Client: The target is a bacterial glycolipid-binding domain-containing protein.

Target sequence: MRLKTPPAGASWTHTGARTGFEVAFFEDPDTGHRLSGHTTASESAALWSVGYDVTVDRLWRTVAVRASNLTSAGEGKLTLTRDPEGRWTANGEQRPDLDGCCDVDFESSAVTNTLPLHRLDFTEGVGVDVPAAFVRADDLRVQRLEQRYTLIEADREQILFHYESSTFDFACDLRYDLSGLIVEYPGIAIRER

Starting binder: MRYFRVRDREGRVFPLPVRELPRHLAVQRHRALEEGYENPADNPVFRRGLERYLAHVGLELVR

Folding the sequences together gives this model.
Amino acid sequence: MRLKTPPAGASWTHTGARTGFEVAFFEDPDTGHRLSGHTTASESAALWSVGYDVTVDRLWRTVAVRASNLTSAGEGKLTLTRDPEGRWTANGEQRPDLDGCCDVDFESSAVTNTLPLHRLDFTEGVGVDVPAAFVRADDLRVQRLEQRYTLIEADREQILFHYESSTFDFACDLRYDLSGLIVEYPGIAIRER
Amino acid sequence: MRYFRVRDREGRVFPLPVRELPRHLAVQRHRALEEGYENPADNPVFRRGLERYLAHVGLELVR
């Protein structure tokens, strides 16, 4: 959908069952777009810190992801790639279970929910299936995520989507600014700046 | 199961749909099911996260 240019950077406070913060930065190289950031959390008995670097092409399809984390179990790294034919590789291993995904989705981040909005067109009340490569915060393992985005409304101040994940049996309403960045992700994050 | 039984501060018991949990708790529940827990609330990681979340919103789990 058509969106305004994102700011150079943005931040979020984590909400709900976890305490933490995310900062992210947005660049527009000639080959597409780059989203990079860091996100941290304290939840229950778990602590994690995740750094990510997402490269997408001019059509907003994910091309490359680098991520690292730090937890009580140590450090981890992920390199995730998607070739021009849509085939995914995670840490050098082919991932045919991710065929048909065009977006990465970080458990740790409110930023990657912007990717479908840039890549796809939406009609109010018409749900769109948006499978994604889902990256876990604590171990950086990747699994297929089945999800559905339904545009509820867009006006001159905000965009509202109904979000569903059949993989996790989860649903909420996502509120975005006009650049396609999350303002409120219920139970996950609220935009700080 | 698509809901948890919860009690509020006034003692009223009602269903809380699984879909209303924050996504990171929904992910933990899914992992408990993958690990073979018949009731995901028996998984210690998910249980601690669920109980903390419920307390934060003024609820408690009913067994």

Consultant: All the structures and binding effects here are computed predictions, not measurements.

Client: What happens to binding when the binder carries arginine 19 to glutamate?

Consultant: Predicted binding deteriorates. The binder's Arg19, in a loop, forms a salt bridge with target Glu164 and rests against Asp169. With glutamate, no reliable bound structure emerges, plausibly because those two acids repel a third. The starting design remains the running best.

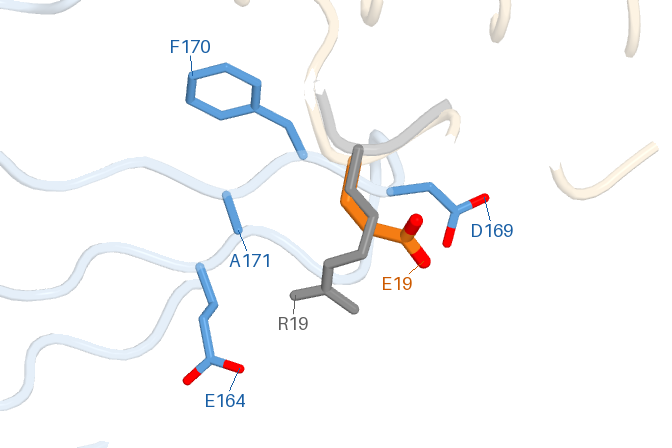
Arginine 19 to glutamate, with the old side chain gray, the new one orange, and target Glu164, Asp169, Phe170 and Ala171 blue. Here and below, any dashes link polar atoms that lie close in one sampled model; the discussion ignores those that don't recur across predictions.

Client: Is arginine 52 to leucine enhancing, neutral or detrimental?

Consultant: Neutral, as modelled, so it is not kept. In the binder's second helix, either side chain lies against target Ser44, so that contact seems not to need a charge. Binder Gly49 loses its backbone hydrogen bond to Ser44, at no evident net cost.

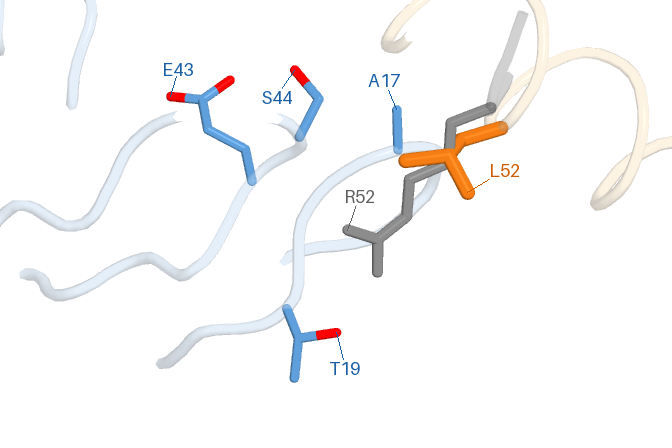
Arginine 52 to leucine, with target Ala17, Thr19, Glu43 and Ser44.

Client: Is the binder improved by glutamine 28 to arginine?

Consultant: It appears so: predicted binding improves. Gln28, in the binder's first helix, only grazes target Glu43. Arginine is longer and positively charged, and forms salt bridges with both Glu43 and Asp138, which probably explains the gain. This becomes the running best.

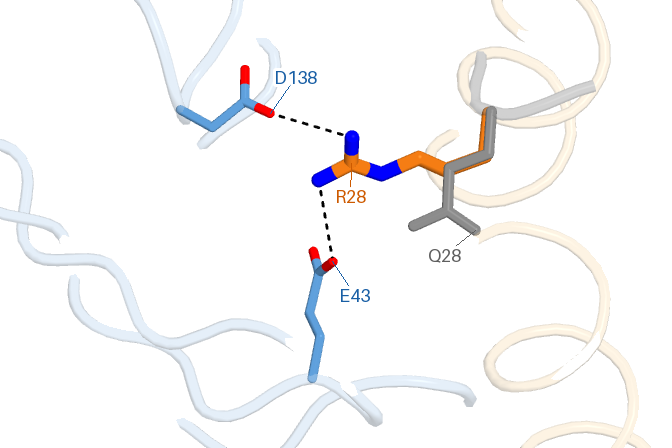
Glutamine 28 to arginine, with target Glu43 and Asp138.

Client: Characterise the effect of histidine 56 to phenylalanine.

Consultant: Neutral: expected binding is essentially unaltered. At this position in the binder's second helix, either ring only brushes target Gly16, so the greasier phenylalanine seems to have little to settle against. The running best keeps histidine.

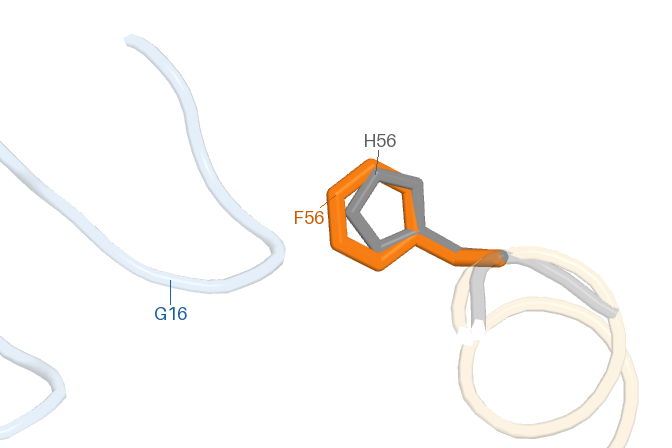
Histidine 56 to phenylalanine near target Gly16, with the old binder overlaid on the new pose.

Client: Does binding get worse or better with valine 27 to tryptophan?

Consultant: Worse, the prediction says. Val27, in the binder's first helix, nestles against target Phe134 and Phe168. The tryptophan variant cannot be placed with confidence, which suggests that this hydrophobic patch lacks room for so large a ring system. Valine stays.

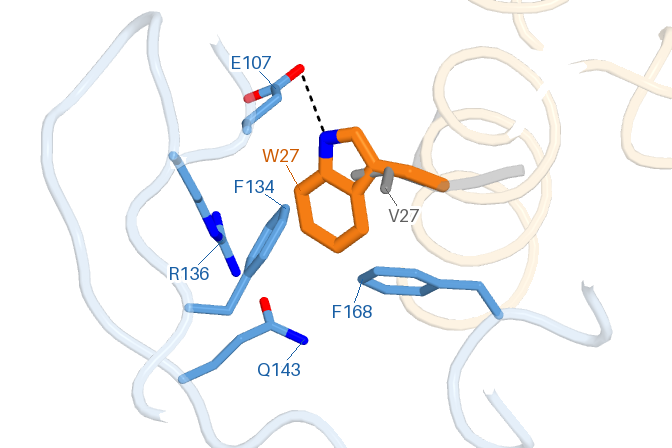
Valine 27 to tryptophan, with target Glu107, Phe134, Arg136, Gln143 and Phe168.

Client: Tell me plainly whether arginine 52 to glycine helps or harms.

Consultant: It helps predicted binding. Binder Arg52 leans on target Ser44, whereas glycine only skims Ser44 and Ala17. Meanwhile, binder His56 gains a hydrogen bond to the backbone of target Gly16 and contact with Ala17. Since leucine brings no gain here, removing bulk may be what lets the helix settle. Gly52 joins Arg28 in the running best.

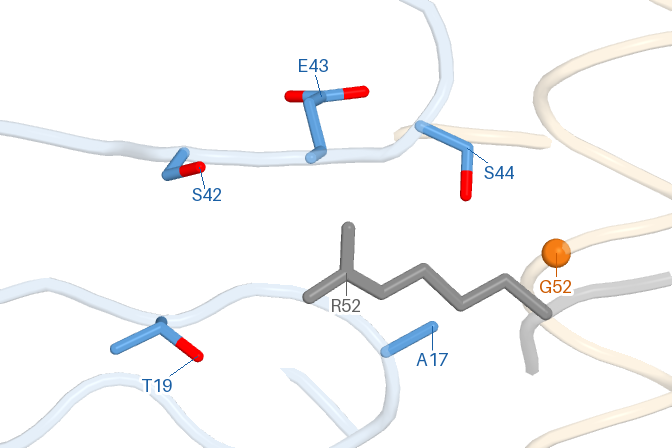
Arginine 52 to glycine, with target Ala17, Thr19, Ser42, Glu43 and Ser44.

Client: What happens in a round combining arginine 23 to alanine, alanine 26 to glycine and arginine 31 to lysine?

Consultant: Predicted binding deteriorates sharply, and no dependable complex emerges. All three sit in the binder's first helix. Arg23 pairs with target Asp105, hydrogen-bonds to Tyr185 and lies against Phe134, Phe170 and Ile188. Binder Ala26 touches target Phe170, and binder Arg31 bridges to target Asp138 and Asp139. Losing the Arg23 network is a likely cause, but this round cannot apportion blame. None is kept.

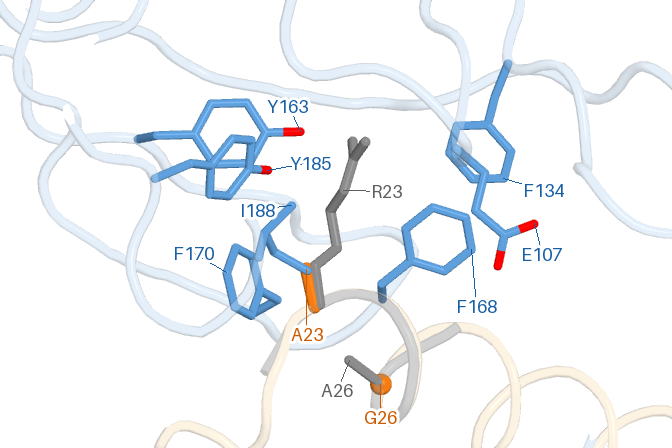
Arginine 23 to alanine and alanine 26 to glycine, overlaid on the earlier pose, with target residues including Phe134, Phe170, Tyr185 and Ile188.

Client: How would you classify glutamate 34 to leucine?

Consultant: Strongly detrimental to computed affinity. Glu34, in the binder's first helix, has only glancing contact with target Arg136 and Gln143, and leucine makes no lasting contact. That hardly explains so large a loss. Possibly the acid offsets the positive charges of target Arg136 and binder Arg31, which lie close together. Glutamate stays.

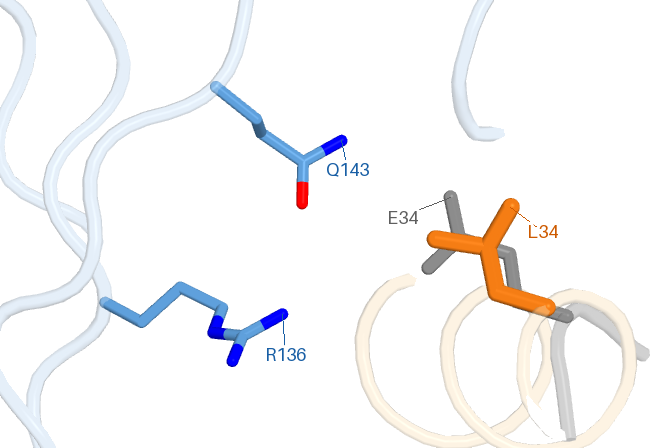
Glutamate 34 to leucine, with target Arg136 and Gln143.

Client: Is the binder improved by arginine 28 to leucine?

Consultant: It appears not; predicted binding worsens. In the running best's model, binder Arg28 now only brushes target Glu43, Ala45, Ala46 and Asp138. Leucine holds no consistent contact, and binder Arg31 loses its salt bridge to target Asp139. With both glutamine and leucine faring worse, positive charge seems useful here even without tight pairing. Arginine stays.

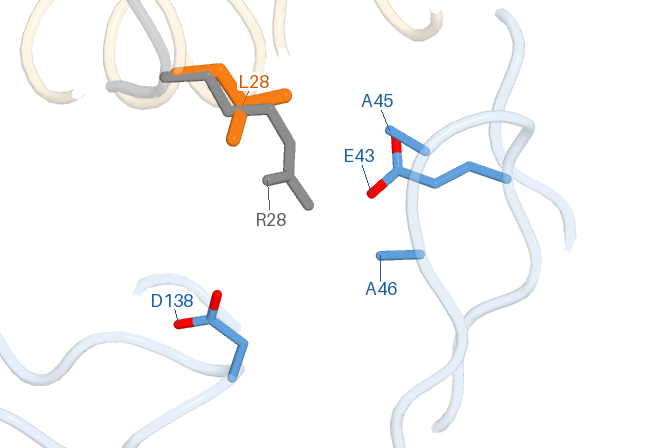
Arginine 28 to leucine, with target Glu43, Ala45, Ala46 and Asp138.

Client: Characterise histidine 30 to methionine, glycine 49 to leucine and glycine 52 to threonine together.

Consultant: Neutral: modelled binding is about the same. Met30, in the binder's first helix, keeps histidine's contact with target Phe168 but not its hydrogen bond to the Thr167 backbone. In the second helix, where both glycines scarcely reach the target, Leu49 meets target Glu43 and Thr52 hydrogen-bonds to target Ser44. Binder His24 gains a hydrogen bond to Glu43, while binder Arg23 and Tyr53 lose contact with target Ile188 and Ala17, respectively. Gains and losses may cancel, and the running best stands.

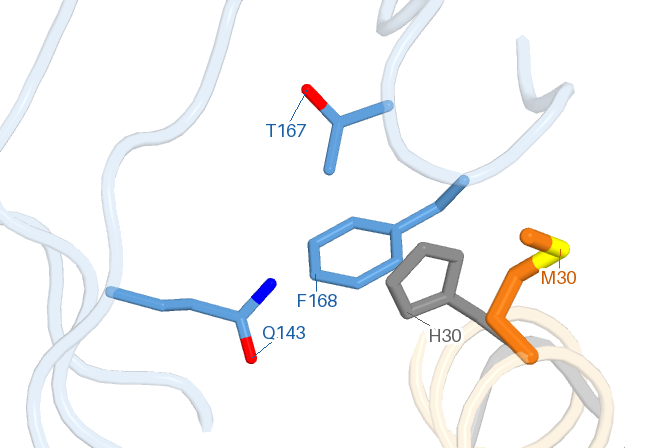
Histidine 30 to methionine, with target Gln143, Thr167 and Phe168.

Client: Does binding get worse or better with histidine 30 to leucine alone?

Consultant: Far worse, by the prediction. Leucine still lies against target Phe168 but cannot hydrogen-bond to the Thr167 backbone, and a new salt bridge from binder Glu34 to target Arg136 does not rescue it. The lost bond may matter, yet the methionine variant also lacks it and holds level. Perhaps its companion substitutions compensate, or flexible methionine fits better than branched leucine. Histidine stays.

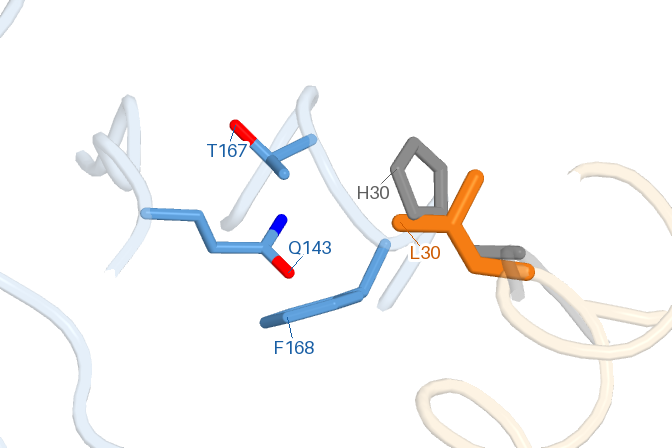
Histidine 30 to leucine, with target Gln143, Thr167 and Phe168.

Client: Plainly, does leucine 21 to glutamate help or harm?

Consultant: It harms predicted binding severely, and is dropped. Either residue in this binder loop only grazes target Phe170, and binder Arg29 even gains a hydrogen bond to the backbone of target Phe168, so the contacts do not explain it. Leucine might support the binder's own fold.

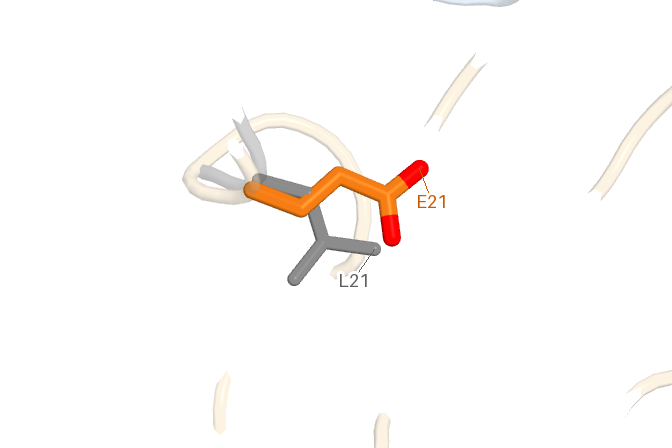
Leucine 21 to glutamate, with no target residue near enough to draw.

Client: What happens with valine 27 to arginine, histidine 30 to glutamate and histidine 56 to serine?

Consultant: Binding is expected to deteriorate greatly, with no trustworthy bound arrangement. Charges replace the binder's Val27 and His30, which between them cover target Phe134 and Phe168, while serine removes the ring lying against target Gly16 and Ala17. Burying charge on an aromatic patch is plausibly costly, but the three effects cannot be separated. None carries forward.

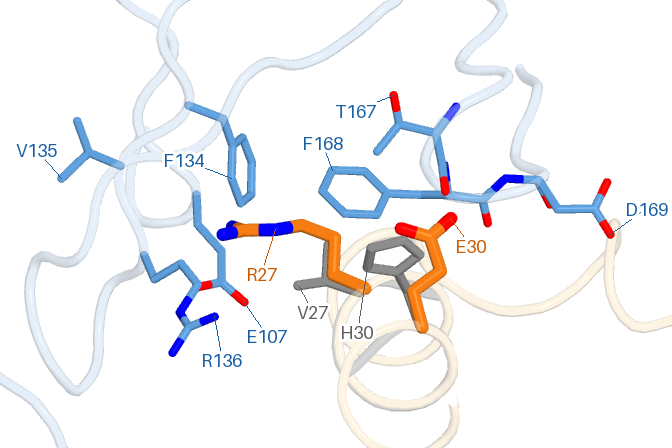
Histidine 30 to glutamate and valine 27 to arginine, overlaid on the earlier pose, with target residues including Phe134, Arg136, Thr167 and Phe168.

Client: Classify arginine 19 to isoleucine: enhancing, neutral or detrimental?

Consultant: Neutral for predicted affinity, so arginine stays. This binder loop position trades a salt bridge with target Asp169 for nonpolar contact with Phe170 and Ala171, while binder Arg29 takes up pairing with Asp169. Position 19 therefore seems not to require positive charge, although glutamate's result argues against a negative one.

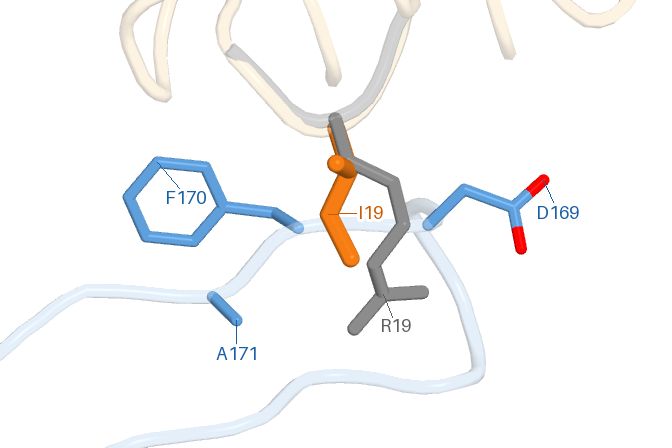
Arginine 19 to isoleucine, with target Asp169, Phe170 and Ala171.

Client: Is the binder improved by phenylalanine 14 to tyrosine, glycine 49 to leucine and histidine 56 to phenylalanine?

Consultant: It appears so: predicted binding improves, and all three enter the running best. Position 14, in the binder's second strand, has no stable target contact either way. Binder Leu49 rests on target Glu43, and binder Phe56 lies against target Gly16 and Ala17, without histidine's hydrogen bond. As in the other Leu49 variant, binder His24 gains a hydrogen bond to Glu43, while Arg23 and Tyr53 let go of target Ile188 and Ala17. No single substitution can take the credit.

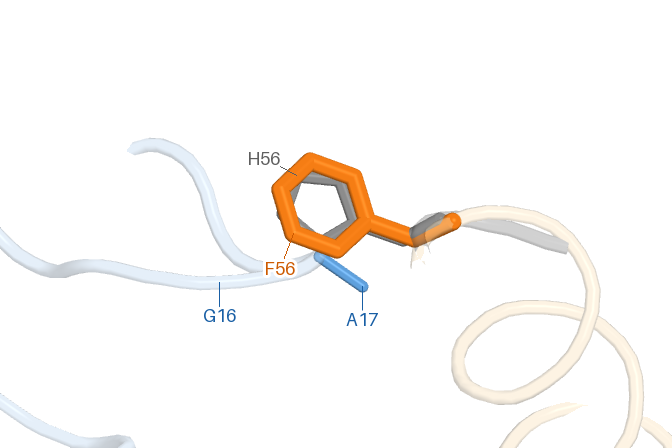
Histidine 56 to phenylalanine, with target Gly16 and Ala17.

Client: Which design is best overall?

Consultant: That one, carrying Tyr14, Arg28, Leu49, Gly52 and Phe56. Its predicted binding is far better than the starting design's, and its interface is modelled with confidence.

Final binder: MRYFRVRDREGRVYPLPVRELPRHLAVRRHRALEEGYENPADNPVFRRLLEGYLAFVGLELVR

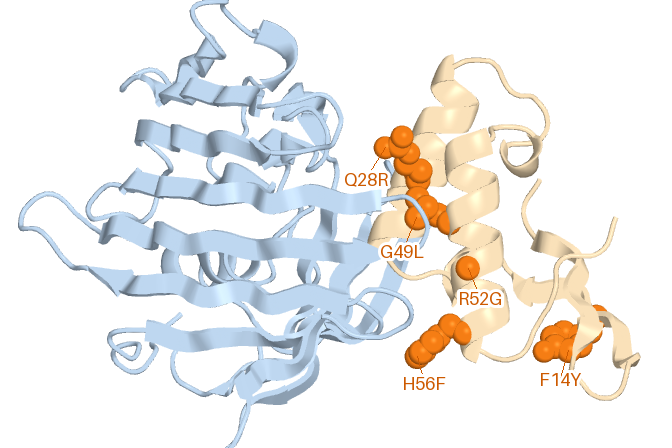
The final complex, with the target pale blue, the binder pale orange and side chains that differ from the start as orange spheres.

Client: What does this target want from a binder?

Consultant: The predictions favour a first helix that meets the target's acids with arginines: Arg23 at target Asp105, also hydrogen-bonding to Tyr163 and Tyr185; Arg28 at target Asp138; and Arg31 at target Asp138 and Asp139. Between them, the binder's compact Ala26 and Val27 cover target Phe170, Phe134 and Phe168. Binder His24 and His30 combine packing with hydrogen bonds, to target Glu43 and the Thr167 backbone, and binder Arg2 adds a loop salt bridge to target Asp169.

On the binder's second helix, they favour glycine at 52 and, in the combination tried, leucine at 49 and phenylalanine at 56. They disfavour an acid at 19 or 21, great bulk at 27, and leucine at 28, 30 or 34. From combined substitutions only, they also caution against trimming Arg23 or placing charges on the aromatic patch. And they favour keeping binder Leu21 and Glu34, however little those touch the target.